A helical minibinder against a cytosolic protein from Peribacillus

A phenylalanine on a beta strand was the landmark of the binding site on this cytosolic protein from Peribacillus. Valines and threonines continued the surface, with acidic side chains around them.

Target sequence: MGFFSSFLKRFDSQVETGDHNPDDRLKTRYYKADLRKVLHEIESVLKKKGAVIGNVSAEHGELSATIKTPVNAFVVASIVTVRPFETALDFTVSTEMKRITGNYNVLADLIHSLYLEIDGKVPVIK

Starting binder: MSIEELYRLQEQMYSVAKRIAEMEEEIEELEGSGNKKKFRHRKIFLRRLRKRYKIIMKFYEAKLKEMKA

Predicted starting complex, target first:
């Protein structure tokens, strides 16, 4: 079951972050900033990558976008104030594109690149 | 100060739960509509929103435990 689940994960069209994700690229990042600052920087980073922004809501702590590179992907960001001036940022990205080598690493690298860009603009806690 | 943080987390949980319910209704309406792309995208939002609730709950429970100690 564990081996079979790991093998099938390579062909997932959807990759997401979480506190306990074993892939360091995909661990939830926490920023020393308020929610609106983090939301603003995510939107800015996505626009620089040529994304089309869909929904943006500071009230709900969510943002969506469609990005064309490295693959056509739908991106959802979730932003949560967990403590005063401590904001968690998570992503789920998905694609309908089929790849022989699978989508996992392409989507994981996309998420990692988003985090690295935001890290340069907003102080990271972990 | 500690009690205010607990109330803030509680308000966040209520807000997210309400959003989840709204999204669930929207998804039901979309399921029969033939708009497959919008349906898939809303399901991704709902999945993210449920995970958001779990994160808030984690910090709420941690704060509650801290205040009882």
């Amino acid at each position: 079951m564990g081996f079979f689940s790991s093998f099938l994960k390579r062909f997932d069209s959807q990759v997401e972050t979480g506190d306990h994700n074993p892939d360091d690229r995909l661990k939830t990042r926490y920023y020393k900033a308020d929610l609106r600052k983090v939301l603003h920087e995510i939107e800015s980073v996505l626009k620089k990558k040529g994304a089309v922004i869909g929904n943006v809501s500071a009230e709900h702590g969510e943002l969506s976008a469609t990005i064309k590179t490295p693959v056509n992907a739908f991106v959802v960001a979730s932003i949560v104030t967990v403590r005063p001036f401590e904001t968690a940022l998570d992503f789920t990205v998905s694609t309908e594109m089929k790849r022989i080598t699978g989508n996992y690493n392409v989507l994981a690298d996309l998420i990692h690149s988003l985090y690295l860009e935001i890290d340069g603009k907003v102080p990271v806690i972990k | 100060m500690s009690i205010e943080e607990l109330y803030r987390l509680q308000e966040q949980m209520y807000s997210v739960a309400k959003r989840i319910a709204e999204m669930e209704e929207e998804i039901e309406e979309l399921e029969g509509s033939g708009n497959k792309k919008k349906f898939r995208h809303r399901k991704i939002f709902l999945r993210r929103l449920r995970k958001r609730y779990k994160i808030i709950m984690k910090f709420y429970e941690a704060k509650l435990k801290e205040m009882k100690a």

All structures and binding outcomes here were predicted by computer, and none was measured.

The binder laid its second helix across the target's strands, from Phe74 to Tyr30, while its first helix reached the target's His60 and Thr81. Binder positions 5 to 19 belonged to the first helix, and 37 to 63 to the second. Each trial made replacements in the parent, the best design so far.

The first trial was Arg48Gln + Leu49Trp + Phe59Met. Arg48 had formed salt bridges with the target's Glu16 and Asp90, Leu49 had grazed its Glu62, and Phe59 had rested on its Tyr30 and Val82. It seemed that the replacements left predicted affinity lower. Trp49 gained a hydrogen bond to Glu62, but Gln48 bonded only to target Thr92 and Met59 lost Tyr30. The missing charge pairs and ring contact may have outweighed the gain.

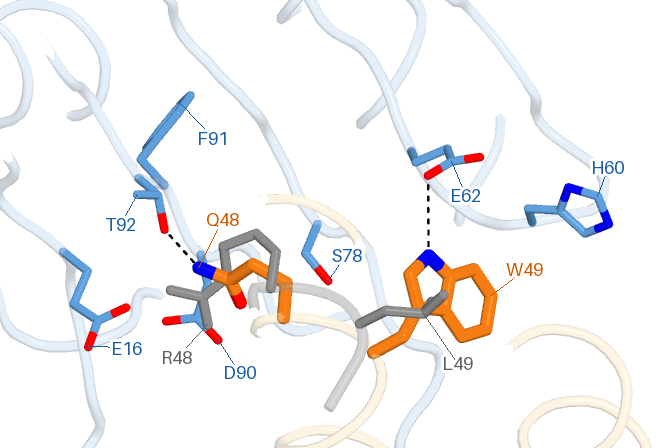
Arg48Gln and Leu49Trp, old side chains in gray and new in orange, with target residues including Glu16, Glu62 and Asp90 in blue. Dashes in these pictures mark polar contacts in a single prediction; the discussion ignores those that don't recur across predictions.

In Glu5Lys + Arg40Asn + Arg42Tyr, Arg40 had paired with the target's Glu96, while Glu5 had skimmed the region of its Arg83, and Arg42 its Asn55. With these changes, predicted affinity fell sharply. No reliable pose emerged, so loss of the salt bridge was only a possible cause.

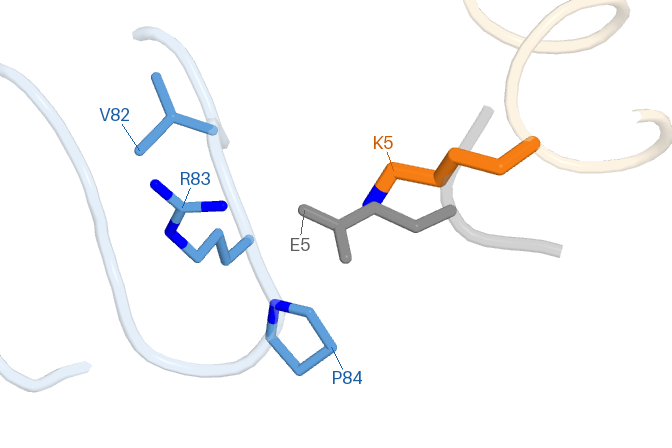
Glu5Lys beside target Val82, Arg83 and Pro84.

Arg8Glu + His41Val + Phe45Leu replaced an arginine bonded to the backbone of target Thr81 and two rings lying against target Phe74. Modelled binding deteriorated relative to the parent. Glu8 lost the hydrogen bond, and neither Val41 nor Leu45 reached Phe74, any of which could have contributed.

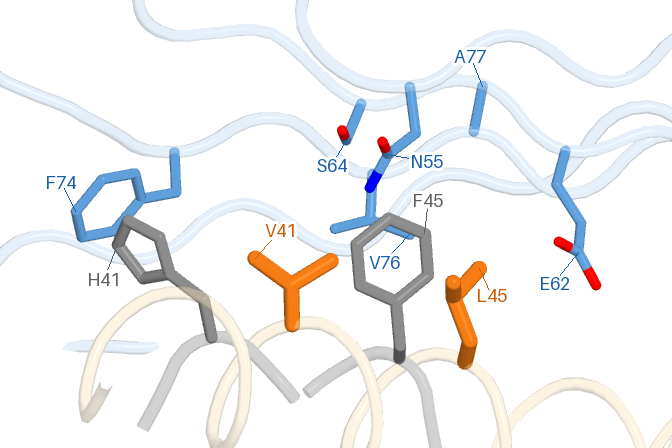
Phe45Leu and His41Val near target Glu62, Phe74 and Val76.

Arg48Tyr changed only the arginine that bridged the target's Glu16 and Asp90 and hydrogen-bonded to its Thr92 and Phe91 backbone. Of the two designs, the parent was by far the better predicted binder. The variant could not be placed with confidence. A neutral ring was presumably a poor substitute for a flexible cation between carboxylates.

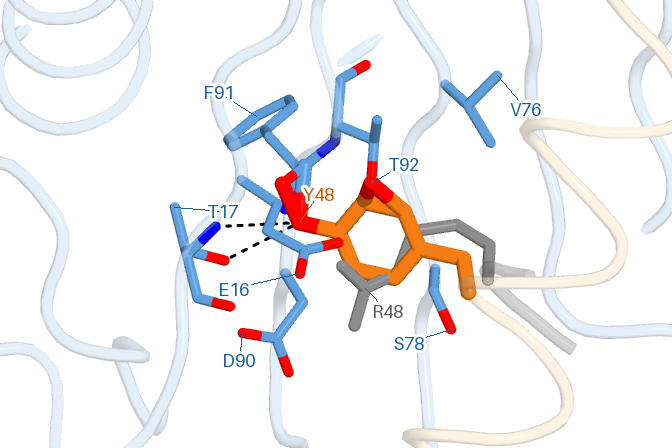
Arg48Tyr among target Glu16, Asp90, Phe91 and Thr92.

Leu9Gly + His41Met altered a leucine that brushed the target's Thr81 and Val82, and the histidine on its Phe74. The pair was expected to weaken the complex. Met41 still met Phe74, but the pose shifted and binder Arg8 lost its hydrogen bond. Glycine may have loosened the first helix.

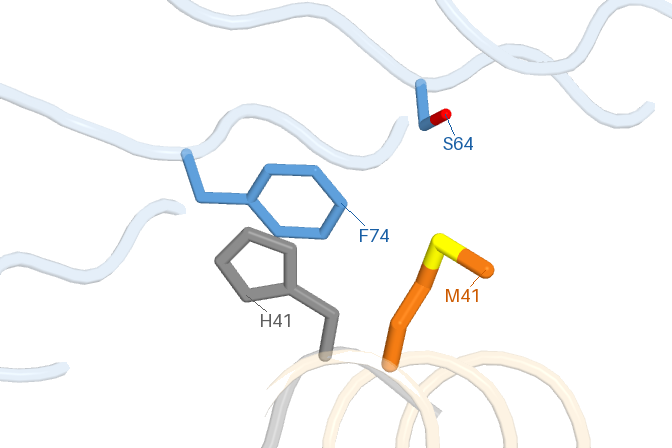
His41Met beside target Ser64 and Phe74.

Arg40Asn + Ile44Asn replaced the partner of target Glu96 and an isoleucine seated on target Phe74, Val76 and Thr92. Computed affinity appeared much lower, and the pose was uncertain. Short, polar asparagine probably could supply neither the charge pair nor the nonpolar cover.

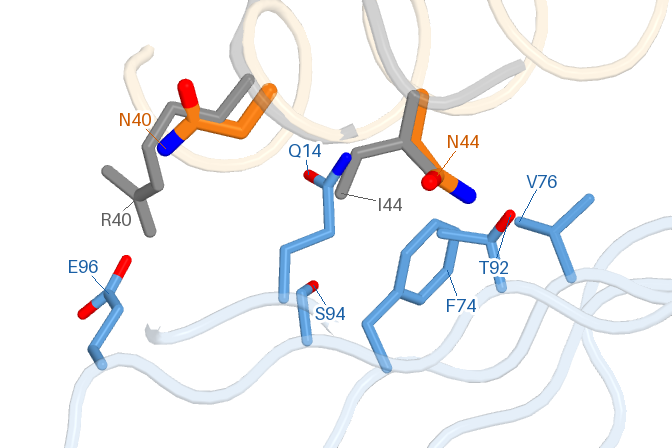
Ile44Asn and Arg40Asn, overlaid on the parent's pose, near target Phe74, Val76 and Glu96.

Before Leu49Lys + Ile56Asp, Leu49 had lain at the edge of target Glu62, and Ile56 against target Val80. Through these replacements, predicted affinity dropped steeply. No dependable structure resulted, though a carboxylate facing valine would likely be costly to strip of water.

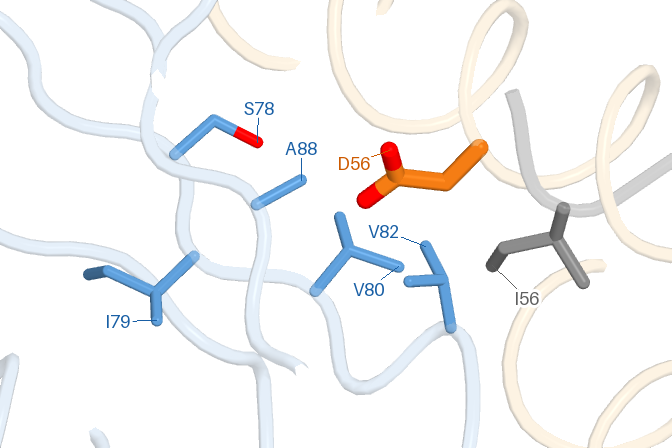
Ile56Asp, overlaid on the parent's pose, near target Val80 and Val82.

Arg40Met + Arg42Phe + Phe59His changed the residues beside the target's Glu96, Asn55 and Tyr30, respectively. Binding was predicted to fall below the parent's. Met40 and Phe42 found no lasting partner, and His59 kept only target Val82, suggesting a looser hold at both ends of the site.

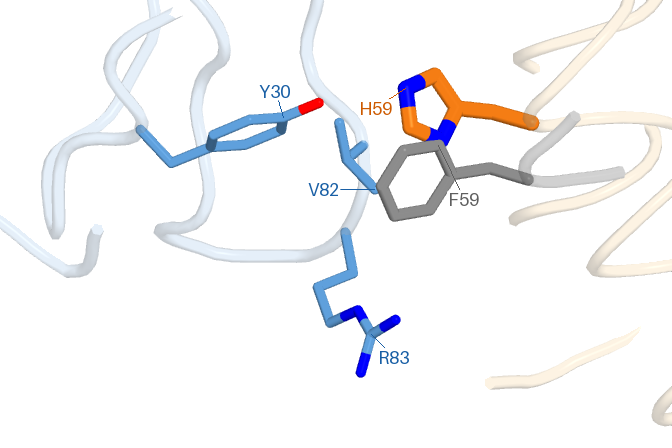
Phe59His beside target Tyr30, Val82 and Arg83.

Phe45Trp enlarged a ring that touched the target's Asn55, Glu62, Ser64, Phe74 and Val76. Between parent and variant, the prediction favored the parent. Trp45 hydrogen-bonded to Glu62 but left Ser64 and Phe74, and neighboring binder residues lost some packing. The indole may have been too bulky.

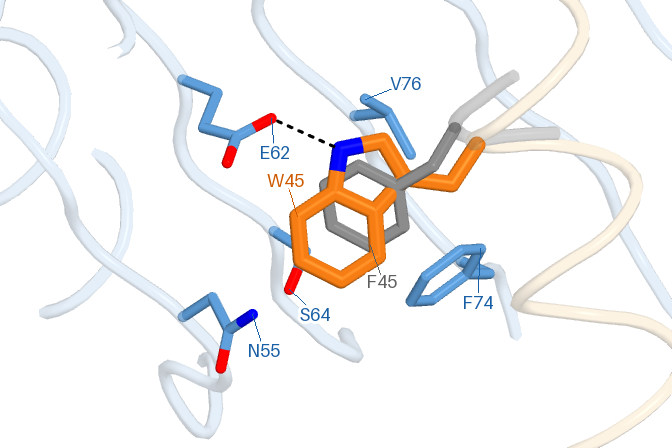
Phe45Trp among target Asn55, Glu62, Phe74 and Val76.

Arg47Tyr removed an arginine that formed a salt bridge with target Glu16. A weaker complex was expected. The new contacts could not be assigned reliably, but tyrosine may have been a less suitable partner for that carboxylate.

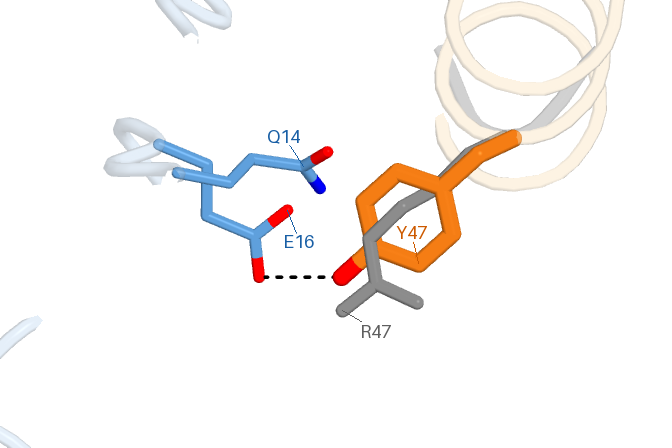
Arg47Tyr beside target Gln14 and Glu16.

Phe45Tyr + Phe59Met changed the rings resting on the target's Phe74 and Tyr30. The pair seemed to lower predicted affinity. Tyr45 added a hydrogen bond to target Ser64, but Met59 lost Tyr30, and binder Arg40 and Lys58 lost their salt bridges. New hydrogen bonding apparently did not repay those losses.

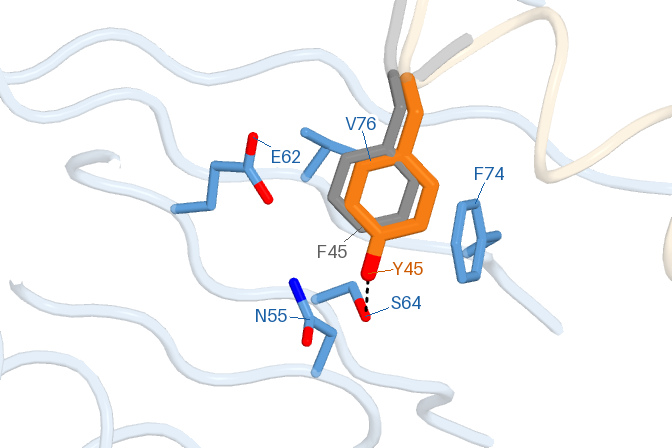
Phe45Tyr among target Asn55, Ser64, Phe74 and Val76.

His41Met was then tried alone, at the position touching target Phe74. With this replacement, computed affinity fell. The pose was too uncertain for contacts to explain why.

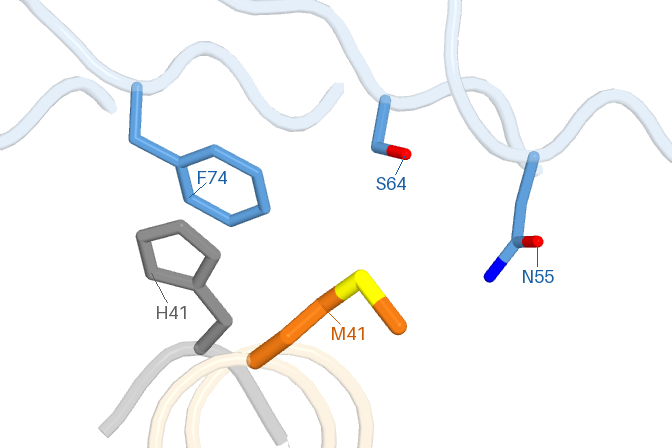
His41Met near target Asn55, Ser64 and Phe74.

His41Tyr put a larger ring in place of the same histidine on target Phe74. Modelled binding declined against the parent. Tyr41 kept that contact, and binder Arg47 ceased to pack against target Glu16, which offered little explanation.

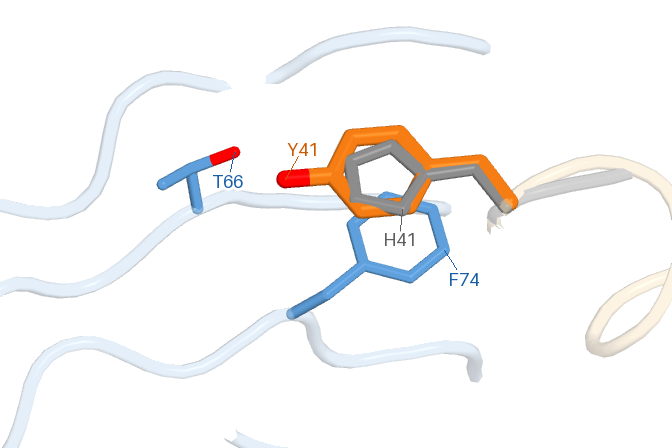
His41Tyr beside target Thr66 and Phe74.

In Glu5Asp + Ile44Val + Phe59Tyr, Glu5 had lain near target Arg83, Ile44 on target Phe74, Val76 and Thr92, and Phe59 on target Tyr30 and Val82. Of the two designs, the better predicted binder was the parent. Tyr59 hydrogen-bonded to Tyr30, but Val44 reached only Phe74 and was perhaps too small.

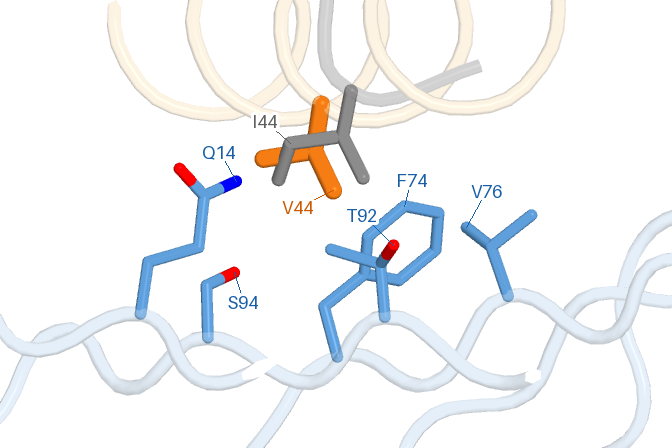
Ile44Val near target Phe74, Val76 and Thr92.

His41Gln + Phe45Ile replaced both rings on target Phe74, the second of which also reached the target's Asn55, Glu62, Ser64 and Val76. The pair was expected to strengthen the complex, and the variant became the parent. Both new side chains packed against Phe74 alone, so added contact did not explain the gain. Slimmer residues may have seated the helix more comfortably, though neither could be credited separately.

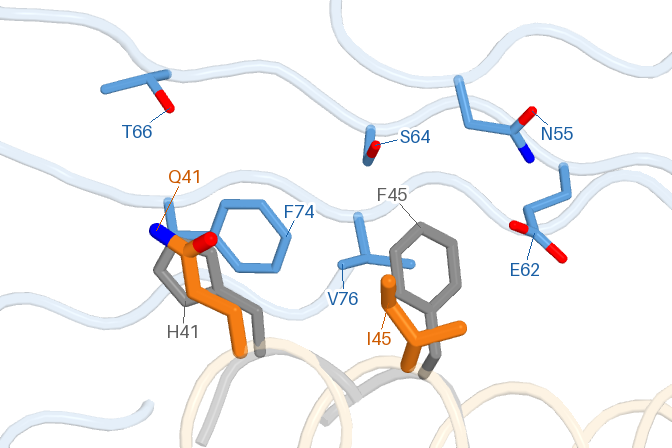
Phe45Ile and His41Gln around target Ser64, Phe74 and Val76.

Ile44Met lengthened a side chain that now rested on the target's Phe74 and Thr92. Predicted affinity appeared lower, although Met44 also spread over target Val76, Val93 and Ser94. Ordering a flexible chain may have cost more than the wider contact returned.

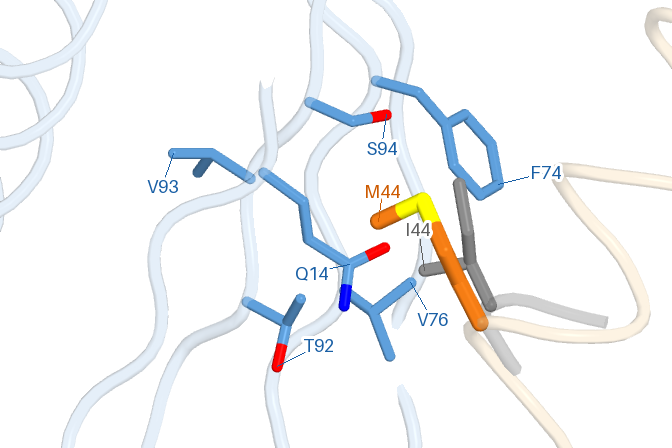
Ile44Met among target Phe74, Val76, Thr92 and Ser94.

Arg8Asn + Ser15Leu + Arg47His replaced hydrogen-bond partners of the target's Thr81 backbone and His60, and a salt-bridge partner of its Glu16. Through these changes predicted affinity rose greatly, and all were carried forward. Asn8 only grazed Thr81, Leu15 lay against target Glu59, and His47 hydrogen-bonded to Glu16. Binder Glu5 and Gln12 gained packing on target Arg83 and Thr81, and binder Arg48 bonded to target Ser78. The first helix may have settled closer, but no single replacement was isolated as the cause.

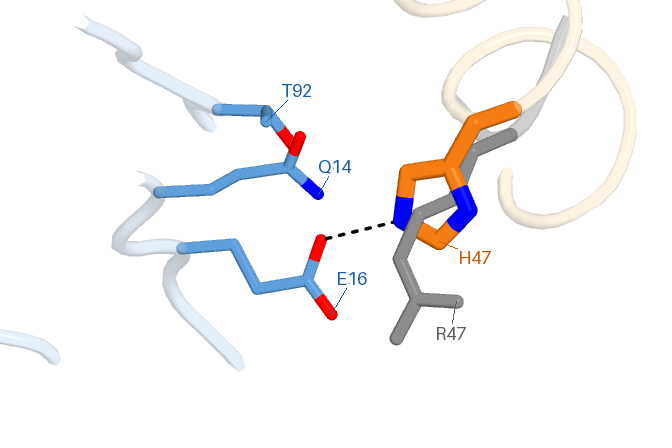
Arg47His near target Gln14, Glu16 and Thr92.

Leu15Val + Ile45Leu reshaped the side chains on the target's Glu59 and Phe74. Modelled binding deteriorated severely from the parent's. Both contacts survived, and Leu45 added target Glu62 and Val76, but binder Arg48 and Arg52 lost their hold on target Ser78. Altered branching may have disturbed the central fit.

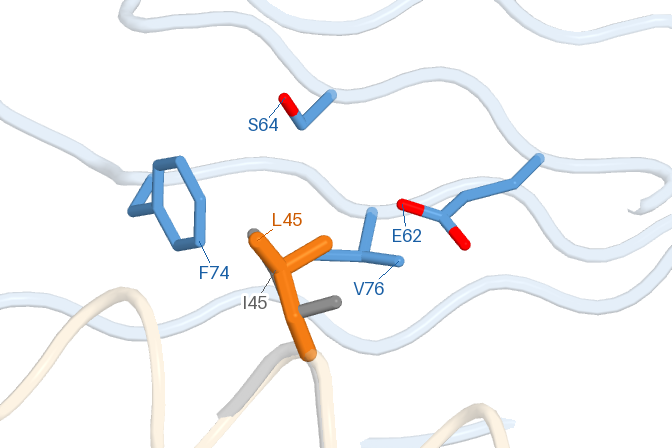
Ile45Leu among target Glu62, Phe74 and Val76.

Ile55Leu changed a residue that scarcely reached the target's Val80 and Asp90. Of the two designs, the variant was the better predicted binder, and it was kept. Leu55 settled on Val80, although binder Lys51 lost its packing against target Glu16. Branching farther from the backbone probably brought the methyl groups within reach of the valine.

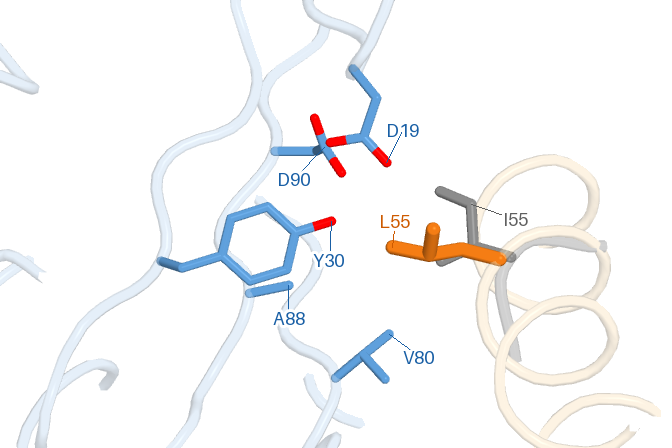
Ile55Leu near target Tyr30, Val80 and Asp90.

The best design overall carried Arg8Asn + Ser15Leu + His41Gln + Phe45Ile + Arg47His + Ile55Leu. It was predicted to bind far better than the starting binder, with a confidently modelled interface.

Final binder: MSIEELYNLQEQMYLVAKRIAEMEEEIEELEGSGNKKKFRQRKIILHRLRKRYKLIMKFYEAKLKEMKA

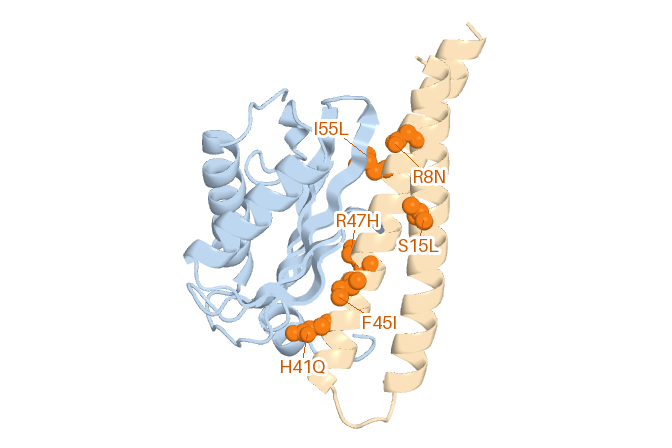
The whole final complex, with the target in pale blue, the binder in pale orange and side chains differing from the start as orange spheres.

The predictions favored a second helix that laid closely fitting nonpolar side chains on the target's strands: Ile44 and Ile45, accompanied by Gln41, on target Phe74, Leu55 and Ile56 on target Val80, and Phe59 on target Tyr30 and Val82. At the center, binder Arg48 hydrogen-bonded to target Thr92, and binder Arg52 to the target backbone. The target's acids were met by cations or hydrogen-bond donors, with binder Arg19 at Glu62, Arg40 at Asp12 and Glu96, His47 and Lys51 at Glu16, and Lys58 at Asp19. The first helix added Glu5, Gln12 and Leu15, against target Arg83, Thr81 and Glu59.

Single replacements argued against tyrosine at binder positions 41, 47 and especially 48, methionine at 41 or 44, and tryptophan at 45. Combined replacements cautioned, less directly, against losing Arg40 or Phe59, putting polar groups at 44 or 56, and changing the branching at 15 and 45. Around target Phe74, the predictions appeared to favor side-chain shape over breadth of contact.